Mutations in a nanobody against a helix-turn-helix protein

Target, a helix-turn-helix protein or one domain of it: MFKVLLNRDNLEKAMLRHNLSRKLLAKKIGITPSYLCRILNGKQAPTAAVRQTLLDYFKSYSFDDLFTIEENGDG

Starting nanobody, numbered sequentially rather than by an antibody scheme: QVQLVESGGGLVQAGGSLRLSCAASRSNSRLGAMGWYRQAPGKQRELVADIGIVGDTDYADSVKGRFTIARDNAKNTAYLQMNSLKPEDTAVYYCNAFLFGVSNEELWGQGTQVTVSS

Folding the sequences together gives this model.
Amino acid sequence: MFKVLLNRDNLEKAMLRHNLSRKLLAKKIGITPSYLCRILNGKQAPTAAVRQTLLDYFKSYSFDDLFTIEENGDG
Amino acid sequence: QVQLVESGGGLVQAGGSLRLSCAASRSNSRLGAMGWYRQAPGKQRELVADIGIVGDTDYADSVKGRFTIARDNAKNTAYLQMNSLKPEDTAVYYCNAFLFGVSNEELWGQGTQVTVSS
């Protein structure tokens, strides 16, 4: 089974480069600010829909730039 | 063009309830977050509630526990159930949504008056 986590450091750098607050980014990707806060702080894994909106928004960033895939065991 | 169409406002006595609706003019549009703002005379517009694409919600402290936001993604419609209304809730309520796509356009409804009499 696989779990996809946010690469917090890379997303925060992308936000800085684009002059985005958490509130503005949340609006741009279609989620509430509190949900964005939870995924940034590692309290919740982003859903596939949220991951896709992040990729659509940050077109110059790859999946591996924004996320890490963790599996049960080394892969 | 996609427009937001609001309904459900009106006059109600304190303690009463209203349900606001906000529908996109095209049900197949891809909307991001949807929400409600309100503006009373002489005050700044404030967020009341919003709801994200995964059902995540935020509420202003002044309405928490009394108002509930929901969305029906198949209909591109948001609902605001307003219970235990107070005269302080009197305002013009505006629906807001973001349209996904090339433009990522922000949409606003024209507003619906809610008046709560004491």

Every structure and every statement about binding here comes from computation, and none has been measured.

Variant 1. The nanobody takes two mutations in CDR2, I51N and D56E. I51 only grazes target T32, while D56 lies against target I31, T32 and Y35 and hydrogen-bonds to both the side chain and the backbone of T32. Computed binding goes down, and the starting design remains the incumbent, the best design so far. The variant has no reliable docked structure, so its new contacts are unknown. The longer glutamate may overshoot the hydrogen bonds that aspartate makes, or a polar residue at 51 may weaken the hydrophobic support under the loop. The two possibilities cannot be separated here.

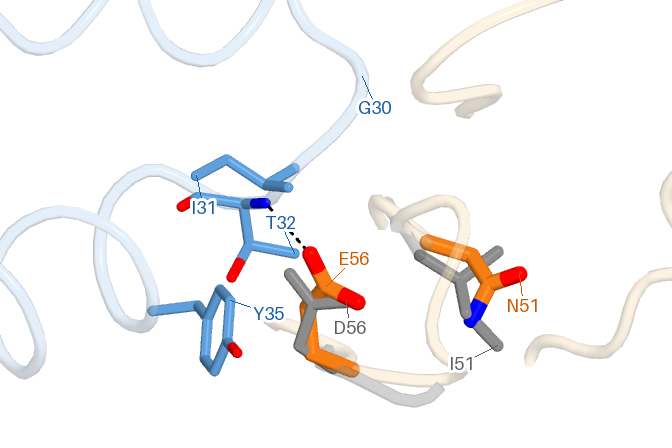
Nanobody D56E and I51N near target G30, I31, T32 and Y35, with old side chains in gray, new ones in orange and target residues in blue. The close-ups each come from a single predicted structure, whose polar contacts are dashed; the text counts only contacts that most of the models share.

Variant 2. I53L changes the CDR2 residue that rests on target G30 and A49 and makes a backbone-to-backbone hydrogen bond with G30. The mutation is predicted to impair binding and is dropped. The modelled complex is too uncertain to show where the leucine sits. Leucine and isoleucine match in size and are both hydrophobic, so the likely issue is shape: moving the branch one carbon outward may spoil the fit without reaching any useful new surface.

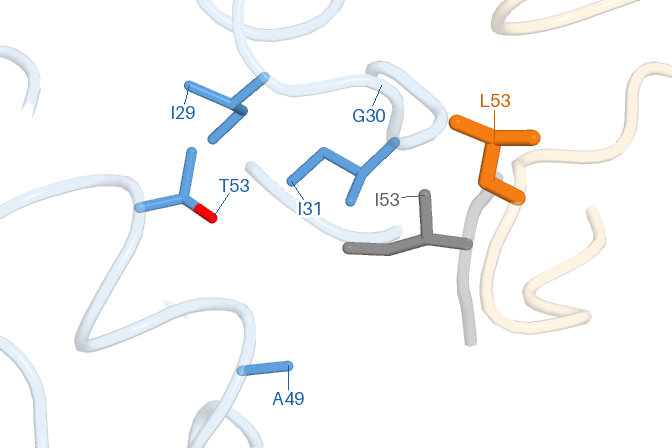
Nanobody I53L beside target I29, G30, I31, A49 and T53.

Variant 3. A33K replaces a small CDR1 side chain that touches target G30, in the loop following the helix that carries K27 and K28. This is predicted to destabilize the complex, so the incumbent stays. No dependable binding arrangement emerges. A plausible reason is that the lysine brings a positive charge close to target K27, in a spot where it would be partly shielded from water and have no acidic partner.

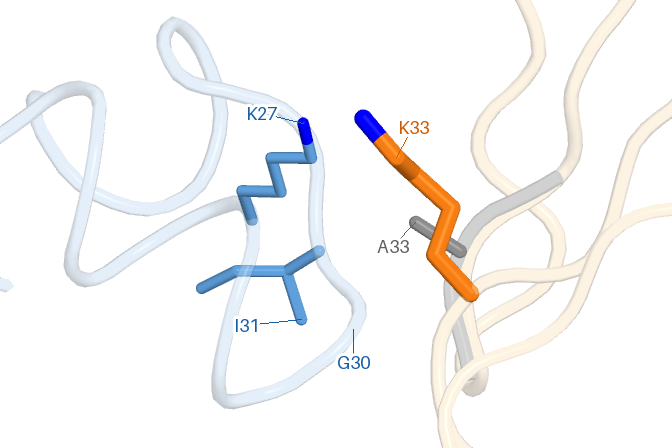
Nanobody A33K with target K27, G30 and I31.

Variant 4. I53F puts an aromatic ring in place of the CDR2 isoleucine that contacts target G30 and A49 and shares a backbone hydrogen bond with G30. Computed binding goes up, and this variant becomes the incumbent. F53 keeps those interactions and also reaches target I31, V50 and T53. Elsewhere, nanobody N104 in CDR3 gains a hydrogen bond to the backbone of target K28. The ring appears to fill a largely nonpolar patch between the target's G30 loop and the helix bearing A49, V50 and T53. Since leucine does worse at the same position, the benefit probably comes from the ring's reach and flat shape more than from hydrophobicity alone.

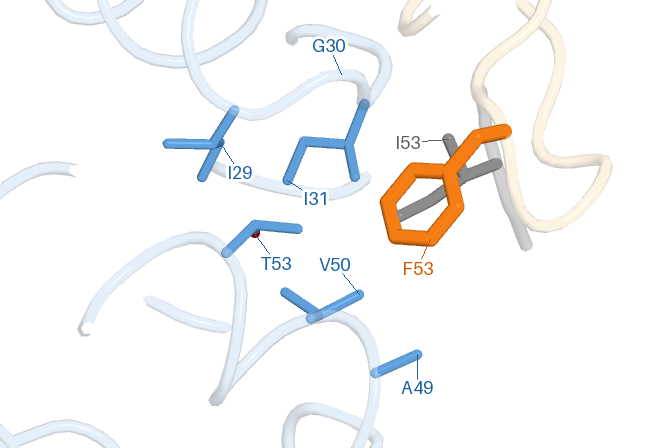
Nanobody I53F among target I29, G30, I31, A49, V50 and T53.

Variant 5. T57Q in CDR2 is paired with N104F in CDR3. T57 brushes target T32 and S34, and N104 lies against target K28 and hydrogen-bonds to its backbone. Together they are predicted to impair binding, and neither is kept. Q57 makes the same faint contacts as the threonine. F104 still touches K28, but the hydrogen bond is gone, as expected for a side chain with no polar group. That loss is the most visible explanation, although a contribution from T57Q cannot be excluded.

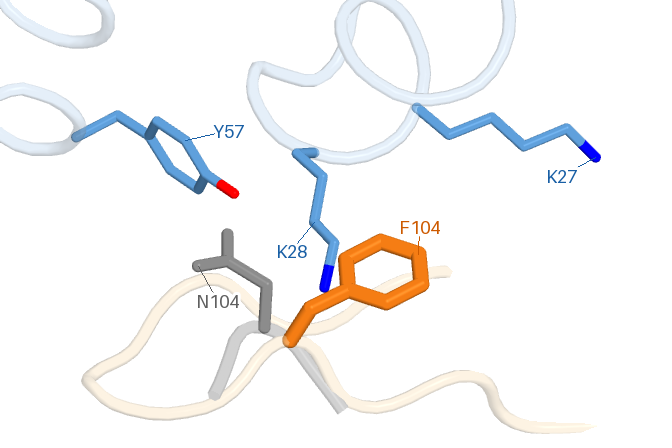
Nanobody N104F near target K27, K28 and Y57.

Variant 6. D58R reverses the charge of a CDR2 residue that contacts target T32 and S34 and hydrogen-bonds to both the backbone and the side chain of S34. Computed binding goes down sharply, and the mutation is discarded. The nanobody can no longer be placed on the target with confidence. S34 lies near the start of a helix, where exposed backbone NH groups and the helix dipole tend to favor a short, negatively charged acceptor. Aspartate suits such a site, whereas arginine is long, positive and a hydrogen-bond donor.

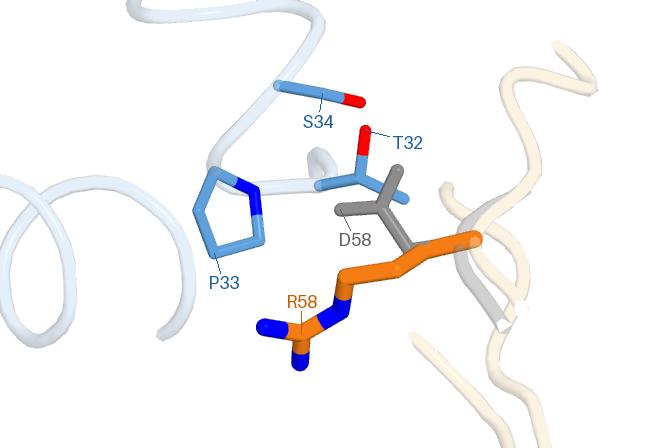
Nanobody D58R facing target T32, P33 and S34.

Variant 7. D58N and F100Y each make a small chemical change. D58 is the hydrogen-bond partner of target S34, and F100 in CDR3 rests on target I29, G30 and T53. The pair is predicted to destabilize the complex greatly, leaving the incumbent in place. There is no trustworthy structure from which to read new contacts. Asparagine keeps the outline of aspartate but loses the charge and turns one acceptor into a donor, while tyrosine adds a hydroxyl that may be awkward to accommodate. Either could be responsible, so this variant alone does not show that position 58 needs its charge.

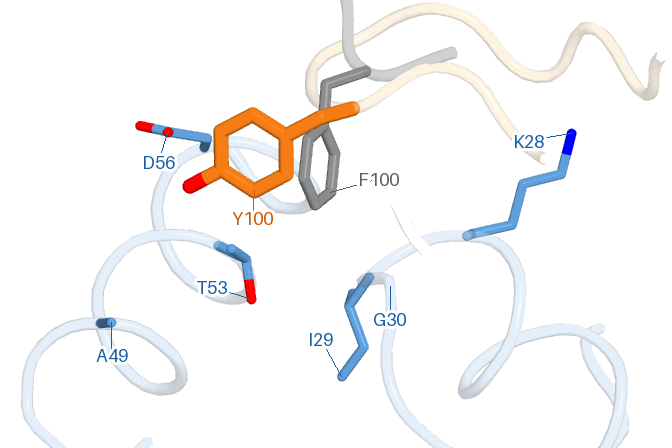
Nanobody F100Y, with the variant laid onto the earlier design's pose, near target K28, I29, G30, A49, T53 and D56.

Variant 8. G32V in CDR1 comes with T57R in CDR2. G32 makes only glancing contact with target G30, as T57 does with target T32 and S34. A large drop in computed binding follows, and both mutations are set aside. The docking is uncertain, and the faint original contacts do little to explain so large a loss. Valine may crowd the target or forbid a backbone conformation that glycine allows. Arginine may instead disturb the neighboring nanobody aspartates, D56 and D58.

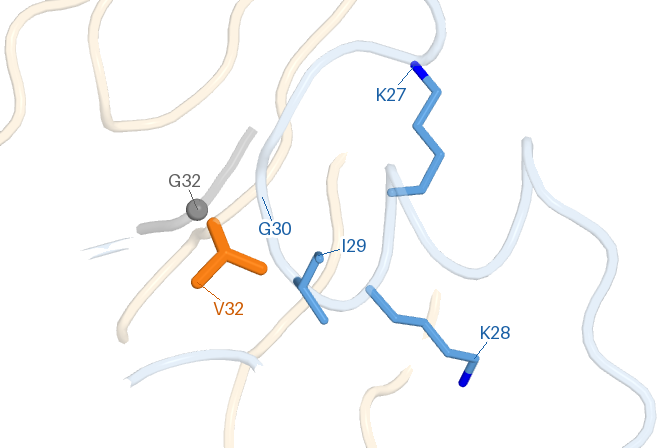
Nanobody G32V next to target K27, K28, I29 and G30.

Variant 9. R30K exchanges one basic residue for another at a CDR1 position that has no persistent contact with the target. Computed binding is essentially unchanged, and the incumbent keeps its arginine. K30 also stays clear of the target. This is consistent with a conservative swap outside the contact surface, which preserves the charge and has no interaction to lose.

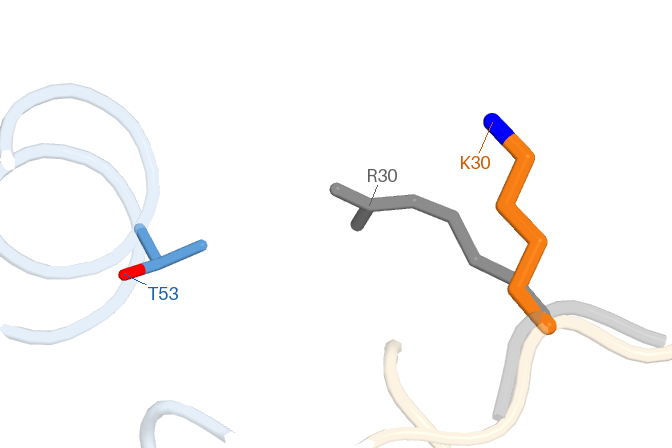
Nanobody R30K, with target T53 drawn.

Variant 10. D58G removes the side chain that touches target T32 and hydrogen-bonds to S34, while F98I replaces a CDR3 ring that lies against target K27. The combination is predicted to impair binding severely and is not carried forward. The model does not settle on a convincing complex. Glycine cannot supply the carboxylate's hydrogen bonds, and it may also loosen the backbone. Isoleucine may cover the lysine's long aliphatic chain less well than a ring does, but the changes at 58 are damaging enough elsewhere that F98I cannot be judged from this result.

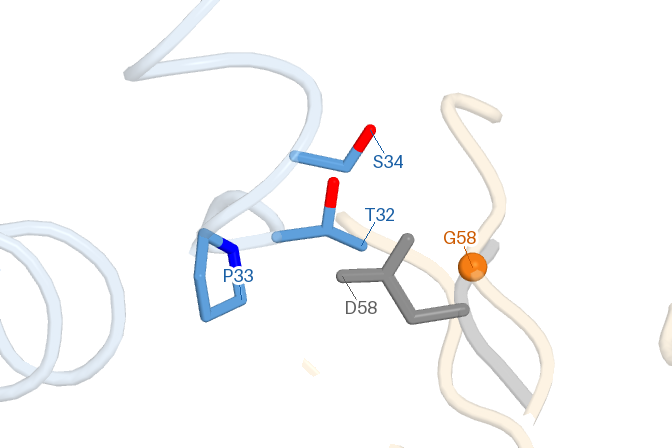
Nanobody D58G near target T32, P33 and S34.

Variant 11. D58L places a hydrophobic side chain of roughly similar shape where the aspartate meets target T32 and hydrogen-bonds to S34. Computed binding goes down steeply, so D58 stays. Again the orientation of the nanobody is poorly defined. Leucine would presumably cover the polar groups of S34 without satisfying them. As a single mutation, it also shows that the predicted loss at 58 does not require a positive charge. Together with the arginine, asparagine and glycine variants, it points to a need for a short hydrogen-bond acceptor, probably a charged one.

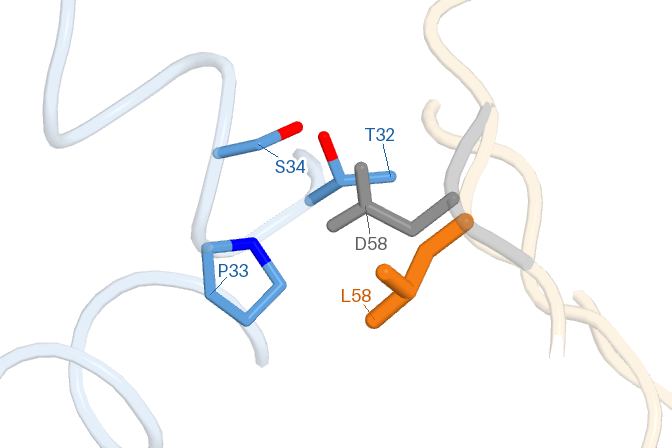
Nanobody D58L alongside target T32, P33 and S34.

Variant 12. D56N and F100N introduce asparagine into both CDR2 and CDR3. Nanobody D56 hydrogen-bonds to target T32 and touches target I31 and Y35, while F100 covers target I29, G30 and T53. The complex is predicted to be strongly destabilized, and the incumbent holds. No credible structure is available for the new side chains. Losing the charge at 56 may weaken the bonds to T32, and a small amide at 100 would give up much of the ring's nonpolar contact. Both are reasonable causes, but neither is isolated.

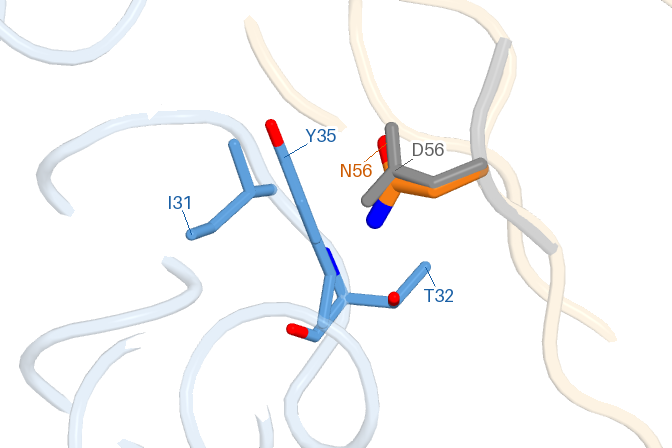
Nanobody D56N, with the variant superimposed on the earlier design's pose, beside target I31, T32 and Y35.

Variant 13. G52A adds a methyl group to a CDR2 residue that lightly touches target G30, I31 and T32. It is predicted to impair binding greatly and is dropped. The resulting complex is too uncertain for its contacts to be read. Position 52 lies beside the target loop and immediately before F53, whose backbone bonds to G30. Even a methyl may hold the two chains apart here, or alanine may disfavor the conformation that CDR2 needs. A residue with little contact can matter because of the room it leaves.

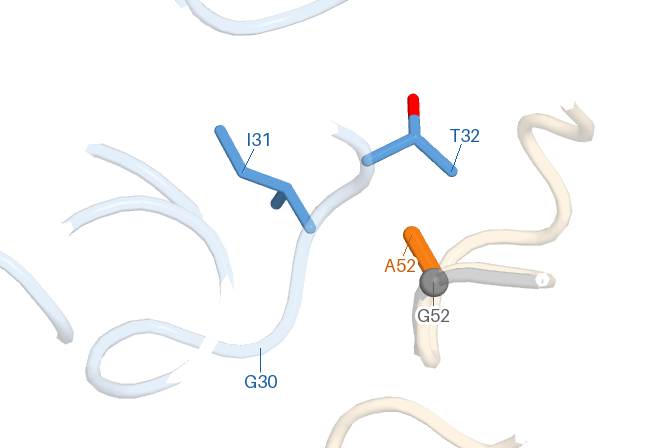
Nanobody G52A, with the variant laid onto the earlier design's pose, near target G30, I31 and T32.

Variant 14. A33I in CDR1 is combined with F98Y in CDR3. A33 touches target G30, and F98 lies against target K27. The pair is predicted to stabilize the complex, and the variant takes over as the incumbent, with F53 retained. I33 reaches target K27 and T32 as well as G30, while Y98 keeps the ring's contact with K27. The wider contact suggests that isoleucine fills space left empty by alanine. If so, the earlier trouble with lysine at 33 reflects its charge or long, flexible shape, since a larger residue can fit. The gain still belongs to the pair, because neither mutation is tested alone.

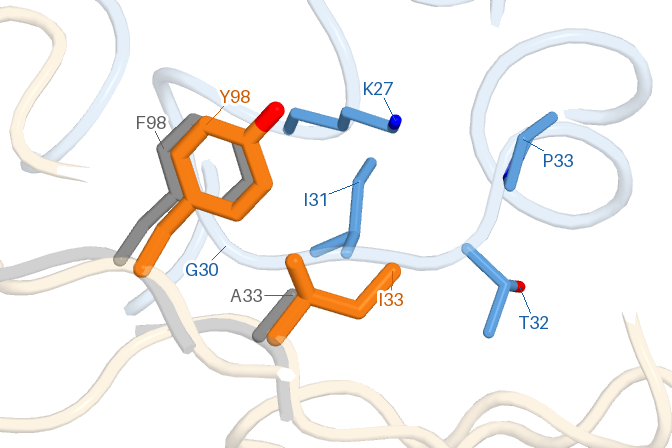
Nanobody A33I and F98Y with target K27, G30, I31, T32 and P33.

Variant 15. L31I and V54I are both conservative hydrophobic changes. Nanobody L31 in CDR1 has no lasting target contact, and V54 in CDR2 touches target Y35 and V50 in the incumbent. Computed binding goes up, and both mutations are carried into a new incumbent. Nanobody I31 remains away from the target, and I54 meets the same Y35 and V50. A hydrogen bond appears between nanobody framework residue Y37 and target K27. The extra carbon at 54 may give a snugger fit, or either mutation may shift the nanobody enough to bring Y37 into range. The contacts do not reveal which mutation matters more.

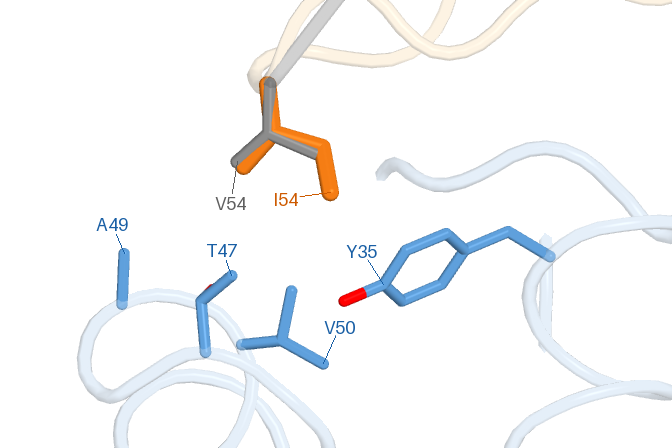
Nanobody V54I near target Y35, T47, A49 and V50.

Variant 16. Y98H and N104Q both alter CDR3. Y98 rests against target K27, and N104 touches target K28 and hydrogen-bonds to its backbone. These mutations are predicted to destabilize the complex, and the incumbent is kept. H98 and Q104 still contact their respective lysines, but the bond to the K28 backbone disappears, as does the one from nanobody Y37 to K27. Glutamine may be too long to position its amide as asparagine does, and the smaller, more polar histidine may hold K27 less well. Both variants at 104 lose the same hydrogen bond, though each carries a second mutation.

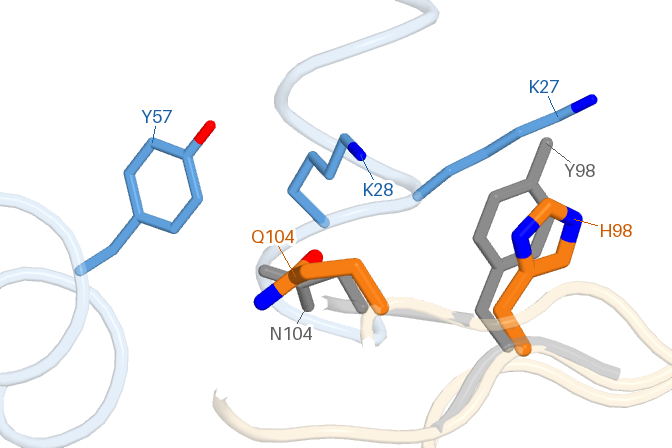
Nanobody N104Q and Y98H near target K27, K28 and Y57.

Variant 17. N28D adds a negative charge at a CDR1 position with no sustained target contact. It is predicted to leave binding about the same and is not adopted. D28 makes no regular contact either. Although the target carries lysines at the interface, this charge is probably too distant and too exposed to water to gain from them.

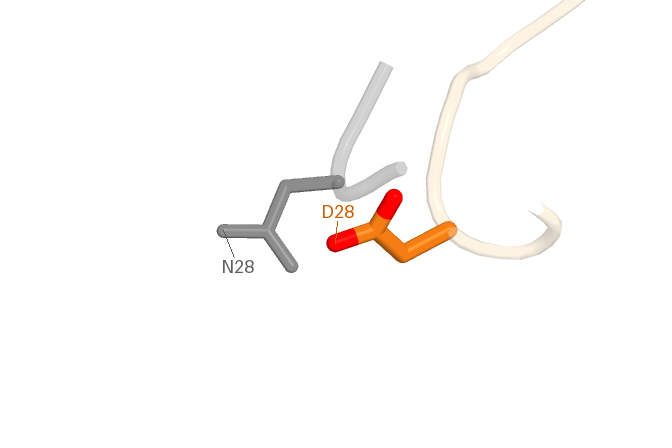
Nanobody N28D, with no target residue close enough to be drawn.

The best design overall is variant 15, which carries L31I, A33I, I53F, V54I and F98Y. Its computed binding is far above that of the starting nanobody, and its interface is modelled with confidence.

Final nanobody: QVQLVESGGGLVQAGGSLRLSCAASRSNSRIGIMGWYRQAPGKQRELVADIGFIGDTDYADSVKGRFTIARDNAKNTAYLQMNSLKPEDTAVYYCNAYLFGVSNEELWGQGTQVTVSS

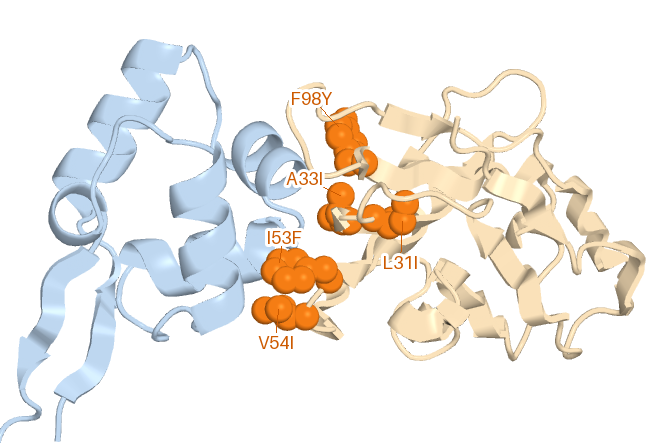
The whole final complex, with the target in pale blue, the nanobody in pale orange and the side chains that differ from the start as orange spheres.

The predictions favor a binder that fits closely around the target's G30 to T32 loop, with nonpolar side chains on the nearby surfaces and short polar ones at T32 and S34. The best-supported gain is phenylalanine at nanobody position 53, which keeps a backbone bond to target G30 while spanning target I31, A49, V50 and T53. Around it, nanobody I33 meets target K27, G30 and T32, I54 meets Y35 and V50, and F100 covers I29, G30 and T53. The preferences at these three positions are less certain, since the isoleucines arrive in paired mutations and F100 is never changed alone.

On the polar side, the predictions favor aspartate at nanobody 58 for target S34 and, on less direct evidence, at 56 for target T32. At the target's lysines, they favor phenylalanine or tyrosine at 98 against K27, with framework Y37 free to hydrogen-bond to it, and asparagine at 104 for the K28 backbone. They argue against replacing D58, adding even a methyl at G52, or placing lysine at 33 or leucine at 53. Nanobody G32 and I51 are also safer left alone, though their mutations come only in pairs. The mild changes at nanobody 28 and 30, which lie outside the contact surface, offer no predicted benefit.